# Shaping a minibinder against an Akkermansia MnmC-like methyltransferase

The surface this binder covers spans strands bearing aromatic and aliphatic side chains, a neighbouring polar stretch and a lysine-rich loop. It belongs to an MnmC-like methyltransferase domain-containing protein from Akkermansia. The 83-residue minibinder meets it mainly through helices 3 and 4.

Target sequence: MKPITKLASSTLPDGSVLDLWERDGFHFLLRDGVQTASSFSHGSNEAAAAMAAAPVKRANQPSFLLDGLGLGFTLFALMDQIRREKARFIVAEPCKPLIYWHKELMNQERPGFLHDPRVSVEFTPALQIARKNPKSFHAILSHSTHERMNLSVAEASDYFAALKQGGLLVITVARPDTRLSRTLQKAGFEVSTEAVPASHKGKKTAFHTVILGKKGRFVPFSAHQS

Starting binder: MSPREMLKELLEELLEEVEKIDPDEDLLETLRRRIEEFVERVGDEDVEDFLKELLYNLEISVIRNGNNGEALKRVIENFLREL

Predicted structure:
Amino acid sequence: MKPITKLASSTLPDGSVLDLWERDGFHFLLRDGVQTASSFSHGSNEAAAAMAAAPVKRANQPSFLLDGLGLGFTLFALMDQIRREKARFIVAEPCKPLIYWHKELMNQERPGFLHDPRVSVEFTPALQIARKNPKSFHAILSHSTHERMNLSVAEASDYFAALKQGGLLVITVARPDTRLSRTLQKAGFEVSTEAVPASHKGKKTAFHTVILGKKGRFVPFSAHQS
Amino acid sequence: MSPREMLKELLEELLEEVEKIDPDEDLLETLRRRIEEFVERVGDEDVEDFLKELLYNLEISVIRNGNNGEALKRVIENFLREL
Repeated sequence: MKPITKLASSTLPDGSVLDLWERDGFHFLLRDGVQTASSFSHGSNEAAAAMAAAPVKRANQPSFLLDGLGLGFTLFALMDQIRREKARFIVAEPCKPLIYWHKELMNQERPGFLHDPRVSVEFTPALQIARKNPKSFHAILSHSTHERMNLSVAEASDYFAALKQGGLLVITVARPDTRLSRTLQKAGFEVSTEAVPASHKGKKTAFHTVILGKKGRFVPFSAHQS
Repeated sequence: MSPREMLKELLEELLEEVEKIDPDEDLLETLRRRIEEFVERVGDEDVEDFLKELLYNLEISVIRNGNNGEALKRVIENFLREL
């Protein structure tokens, strides 16, 4: 019987503690004892990536903003879906230690994926990047299945402004969240939801909810009269 | 009964167990025994994987918080949210 092992720990400036744990090749990322990511199931990360990628397969320079890195499953899946050399993946990850752990402690599963020239890691919150980059992204992705997603209308509006017309906000949460859906609607998104398996192994034991916020295309006033 | 429904019932039972267990008892060992018996009885690989992840999180909670029923309940509740 192999014991569970803490591979790394870091105290962040806000006093919270981020831990990386490992057992039998599985990794667990915890913040103050609450799991925020696990390698046991990453099917919803892959589903969210596929949904974000599908409408932009023909874009010349598809551009993505990822709210956090976690254990890297969303980014890796998105890079697999989008192979274009001119693609841009901005990873908003304020926790510098996590980037180091990916490179030094977890590199065997996805060797060098953070060194891909299309990937840029910013040590800044995703909303701050969104505020500085209006009409810049084809999709914005946020994955929060183990903590409640809290997003104000003002914050949702910042994501809305950062999307190109026709762009997509992809939020993955554990369960349907009508309050979050309404917040996105108030910010101008056309909202839909989908239940997706949590498992990457094709099993349908547990599900996550993907909330999709679409920034509609411009519709001229005269078009409504036709 | 589906594997999802079986897991939901088990986790709800585990939450009740945490409230009923004598404070002097080893909560983790009690929960581990219930989980391992369930895994053996059902014999479903997807159920086993879900419960292994839960058990590892319970172990981490004890390492961090000791024999703390409220901390263990939070772990179980987080996993229950996915079902």

Every structure and change in binding described here is computed rather than measured.

## Around the lysine-rich loop

Is D49E+R81E likely to harm binding? Yes, it is predicted to, and the starting design stays. The longer E49 keeps the salt bridge to the target's K201 and adds K203. However, E81 only grazes the target's A174 and R175, where arginine rested, and binder D46 loses its hydrogen bond to target T205. These losses may outweigh the new charge pair.

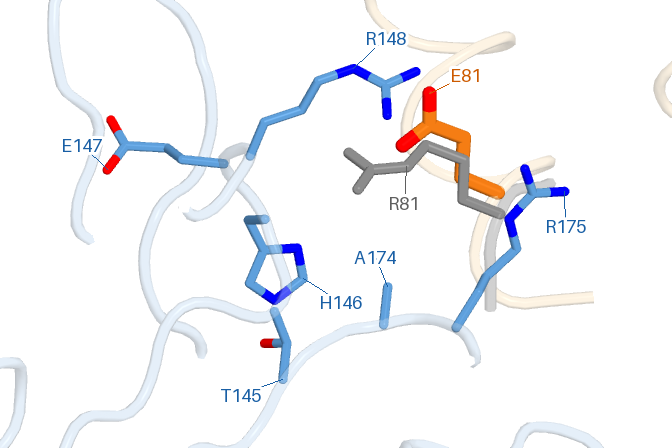
R81E near target H146, A174 and R175, with the old side chain gray, the new one orange and target residues blue. Throughout, dashed lines are the polar contacts of just the one model drawn; the discussion ignores those that don't recur across predictions.

Is D49E+N78M+R81E better, worse or the same as the starting design? Better, by prediction, and all three mutations carry forward. Where N78 hardly reaches the target, M78 lies against its V34, Q35 and H146, with a backbone hydrogen bond to H146. Binder E81 also bonds to that histidine. Only N78M separates this variant from the previous one, suggesting that a longer, nonpolar side chain fills useful space.

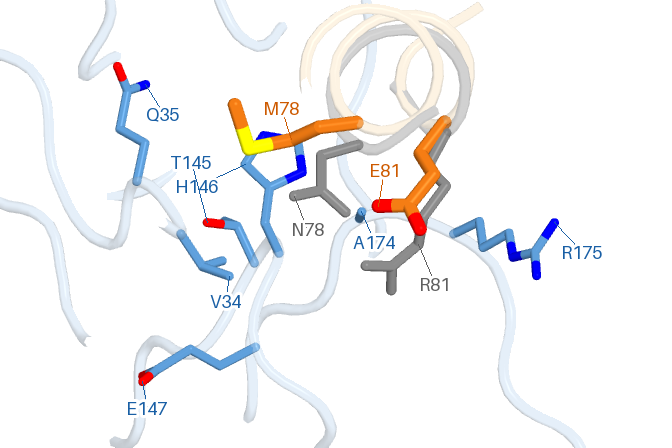
R81E and N78M beside target V34, Q35, H146 and A174.

True or false: R4L would boost affinity? False; predicted affinity falls steeply, and R4 stays. This helix 1 arginine only brushes the target's T205 and F207, yet with leucine the binder cannot be placed reliably. Such light contacts do not explain so large a loss.

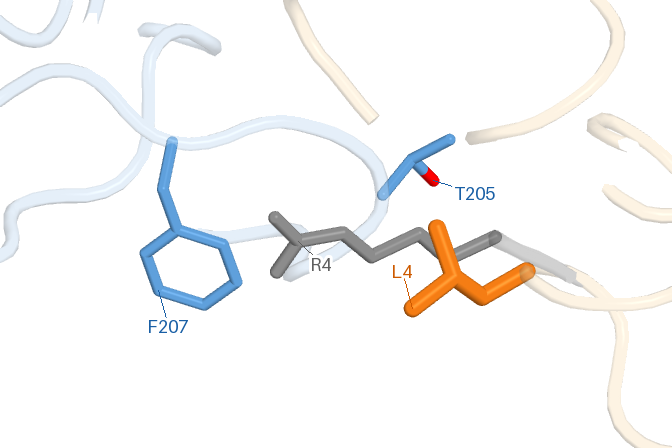
R4L beside target T205 and F207.

## Helix 3 and the target's strands

Should we worry that K52M+I60Y might wreck binding? Yes, it is predicted to be far worse, and neither mutation is kept. M52 rests on the target's F40 as lysine did. Y60 keeps target W21 and L30, but trades I4 for G33 and a hydrogen bond to D19. The ring may be too bulky for isoleucine's nonpolar site, though either mutation could be responsible.

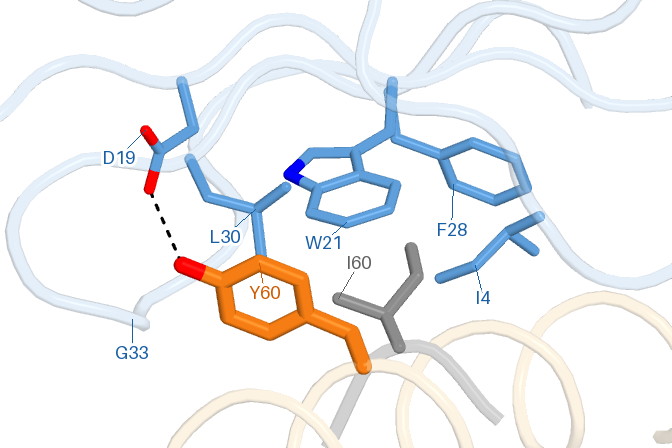
I60Y among target I4, D19, W21, L30 and G33.

Can you tell whether N57T+E82D damages the interface? Binding likely holds, but without a gain the pair is left behind. T57 preserves the hydrogen bond to the target's Q35. On helix 4, the shorter D82 still bonds to target H208 and the F207 backbone but lets go of H146. A new salt bridge from binder K52 to target D24 may help compensate.

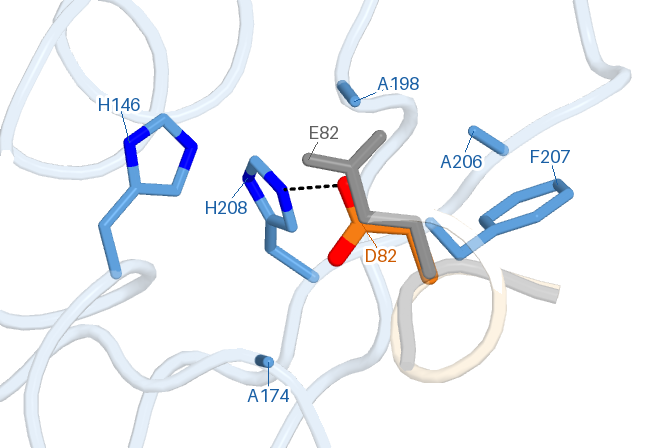
E82D near target H146, F207 and H208.

Is Y56D+I60L+E82S likely to be harmful? Yes, severely so in the prediction, which finds no dependable binding arrangement, and the variant is dropped. It removes the Y56 ring from the target's R23, F28 and F40, reshapes position 60, and removes the glutamate that bonds to target H146 and H208. A carboxylate facing aromatic rings is plausibly costly, but the three effects cannot be separated.

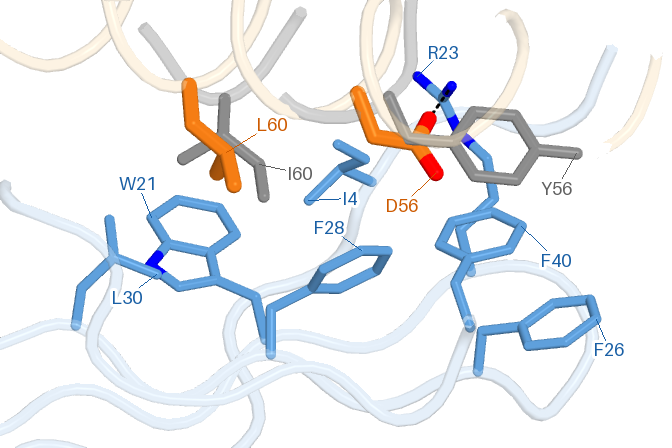
Y56D and I60L facing target W21, R23, F28, L30 and F40.

How does Y56F compare with the best design so far: better, worse or the same? It is predicted to bind better and is kept. Losing the hydroxyl sacrifices a hydrogen bond to the target's D24, while the ring exchanges target R23 and F40 for I4, W21 and L30, retaining F28. Settling into this hydrophobic patch appears to be worth more than the polar bond.

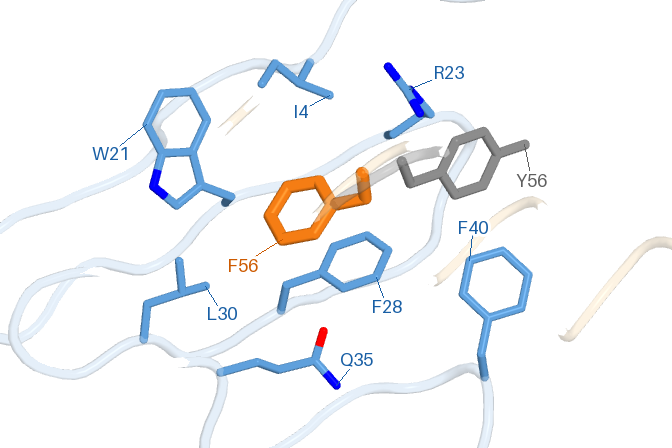
Y56F among target I4, W21, R23, F28, L30 and F40.

## The flanks of helix 3

True or false: F50Y raises affinity? False; modelled affinity stays about level, so F50 remains. Either ring leans on the target's A206, and the added hydroxyl finds no hydrogen-bond partner on the target.

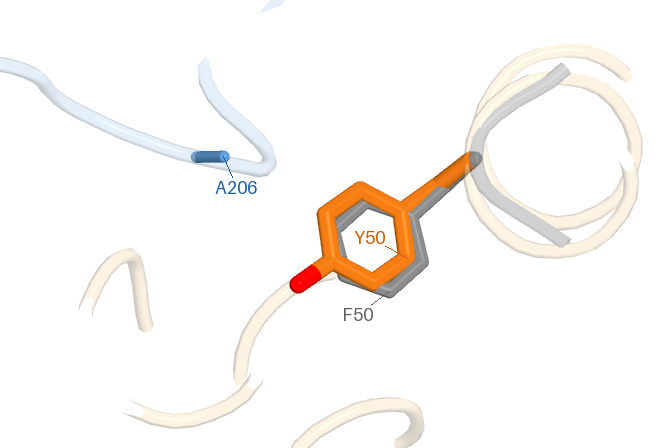
F50Y next to target A206.

Is there reason to fear that L31Q+F50Y spoils binding? No, it is expected to leave binding much as it is, and it is not adopted. Position 31, on binder helix 2, makes no lasting target contact as either residue, and Y50 again meets target A206.

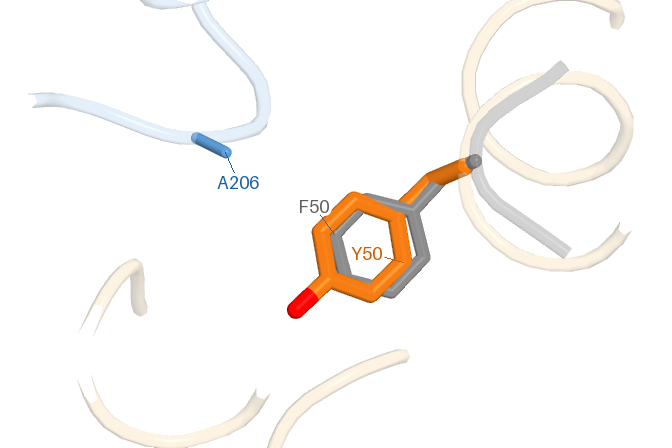
The F50Y mutation of L31Q+F50Y, with target A206.

Would F50Y+I63E damage the interface? Yes, binding likely suffers, and the pair is set aside. Since F50Y alone is about neutral, suspicion falls on I63E. Glutamate still touches the target's W21, but puts a charge against a ring that isoleucine covered with hydrocarbon, probably at a cost in lost hydration.

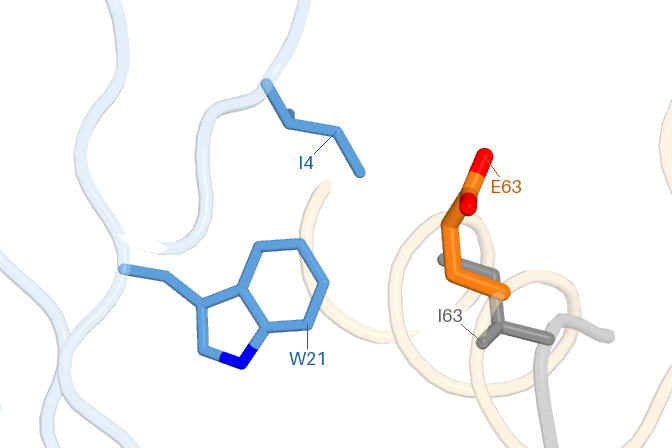
I63E beside target I4 and W21.

Is E59I likely to hurt binding? Yes, the predicted loss is large, with no trustworthy placement of the binder, so E59 stays. The glutamate lies against the target's I4 and forms a salt bridge with its R23. Isoleucine cannot pair with that arginine, which suggests that this edge of the hydrophobic patch needs charge complementarity.

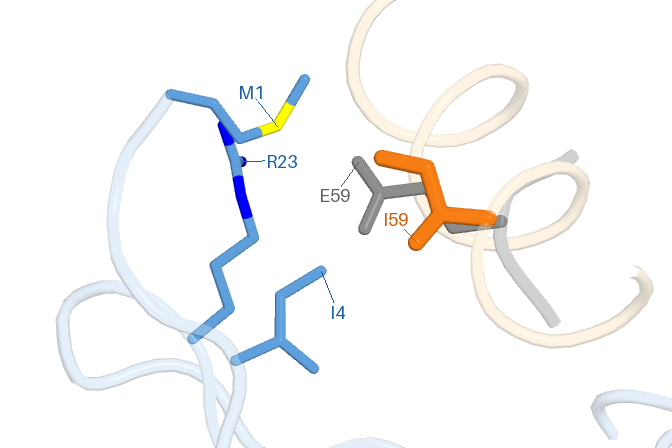
E59I near target M1, I4 and R23.

## The binder's C-terminus and the hydrophobic patch

Does D22S+L83F come out better, worse or the same? Predicted binding is better, and this becomes the best design so far. Binder loop position 22 has no steady hold on the target before or after. L83 touched target T205 and A206, whereas F83 rests on A206 alone. Nearby, binder R4 gains contact with target F207, and binder E82 with A206. Improved seating of the C-terminus is a plausible cause, although neither mutation is tested alone.

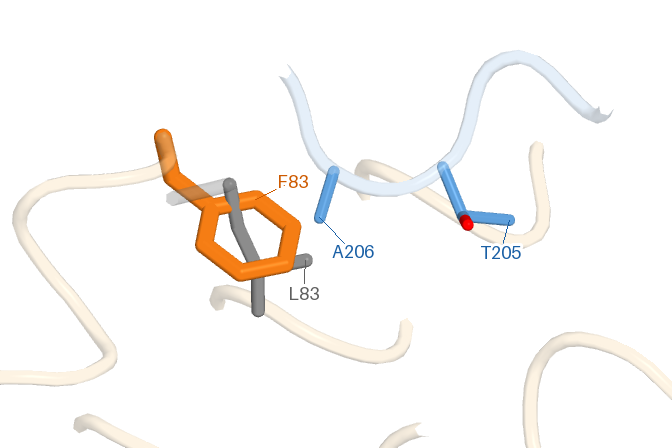
L83F beside target T205 and A206.

True or false: D46L+F56L+E82K strengthens binding? False; computed affinity drops sharply, no convincing complex emerges, and the variant is discarded. Leucine cannot make D46's hydrogen bonds to target S199 and T205, F56L takes the ring out of the hydrophobic patch, and E82K reverses the charge beside target H146 and H208. Any of these could contribute.

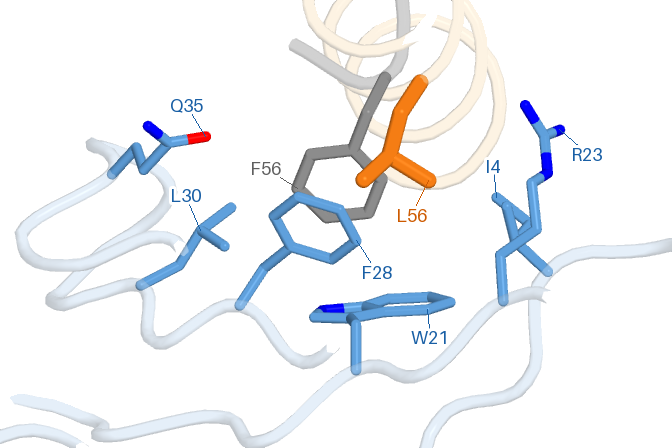
F56L among target I4, W21, F28 and L30.

Should F56W make us worry about binding? Yes, it is predicted to worsen greatly, so F56 stays. Tryptophan keeps the target's F28 but leaves its I4, W21 and L30 for R23, F26 and F40. Binder I60 also loses touch with L30. The larger ring apparently cannot fit where phenylalanine sits.

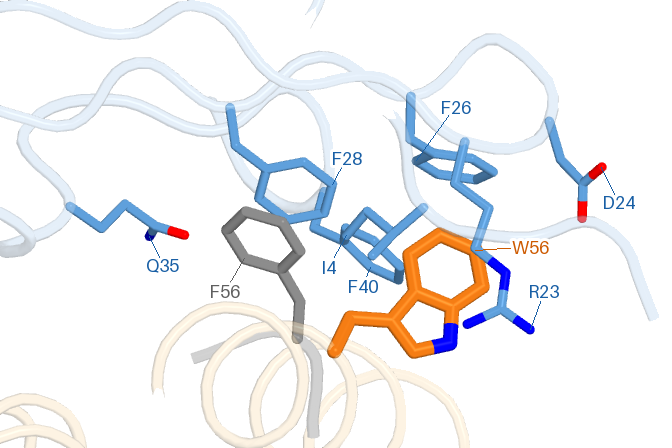
F56W among target I4, R23, F26, F28 and F40.

Can you say whether F83Y damages the interface? Yes, binding likely weakens, and F83 is retained. Tyrosine touches the target's T205 as well as A206, while binder E82 loses its contact with A206. The hydroxyl may disturb the local fit, though these small shifts give no firm explanation.

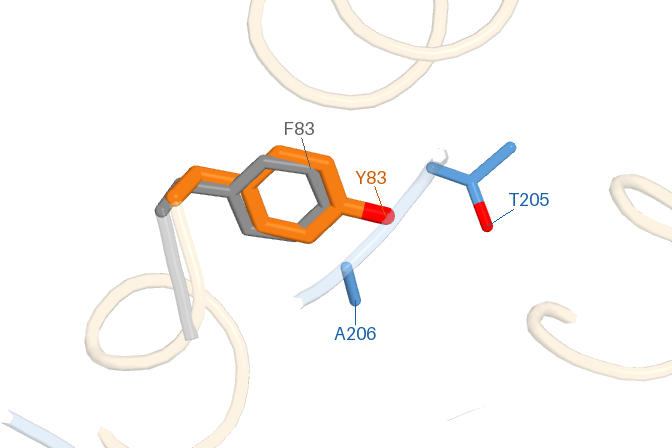
F83Y beside target T205 and A206.

Is R64M likely to be harmful to binding? Yes, it is predicted to be worse, and R64 remains. This helix 3 arginine lies along the target's D32 and G33 and hydrogen-bonds to the D32 backbone. Methionine keeps only G33, and binder F56 and I60 both lose target L30. The arginine may therefore help hold the helix against the patch.

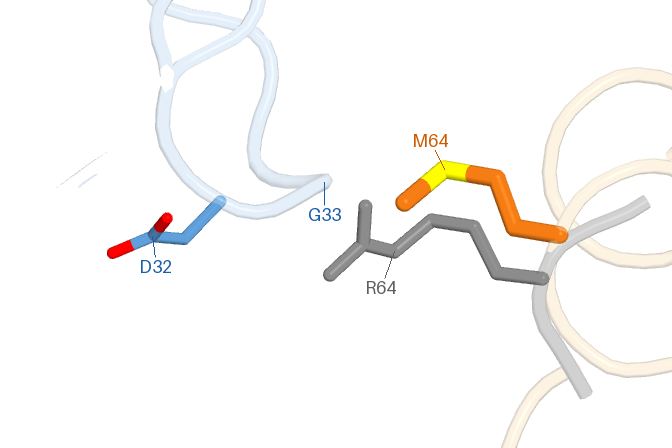
R64M next to target D32 and G33.

## The whole interface

The best design overall carries D22S+D49E+Y56F+N78M+R81E+L83F and is predicted to bind far better than the start.

Final binder: MSPREMLKELLEELLEEVEKISPDEDLLETLRRRIEEFVERVGDEDVEEFLKELLFNLEISVIRNGNNGEALKRVIEMFLEEF

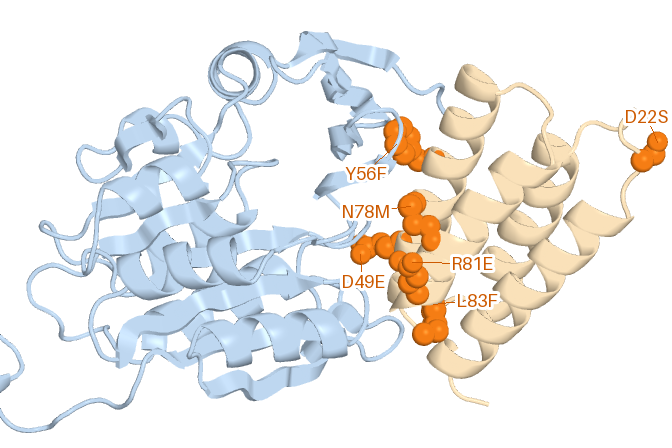
The final complex, with the target pale blue, the binder pale orange and side chains that differ from the start as orange spheres.

The predictions favor a nonpolar centre on helix 3, where F56, I60 and I63 together cover the target's I4, W21, F28 and L30. Phenylalanine suits position 56 better than tyrosine and far better than tryptophan. Around this centre they favor polar partners, notably an acidic residue at 59 for target R23 and arginine at 64 for the target's D32 backbone. In the final model, binder E53 and N57 also bond to target Q35, while acidic E45, D46 and E49 engage the lysine-rich loop, though their individual worth is untested.

Toward the C-terminus, the predictions favor methionine at 78 against target H146, an acidic residue at 82 by target H208, and phenylalanine over tyrosine at 83 on target A206. Position 50 accepts either of those rings. They argue against a negative charge at 63, against the nonpolar replacements tried for binder R4, E59 and R64, and, less certainly, against a bulky ring at 60.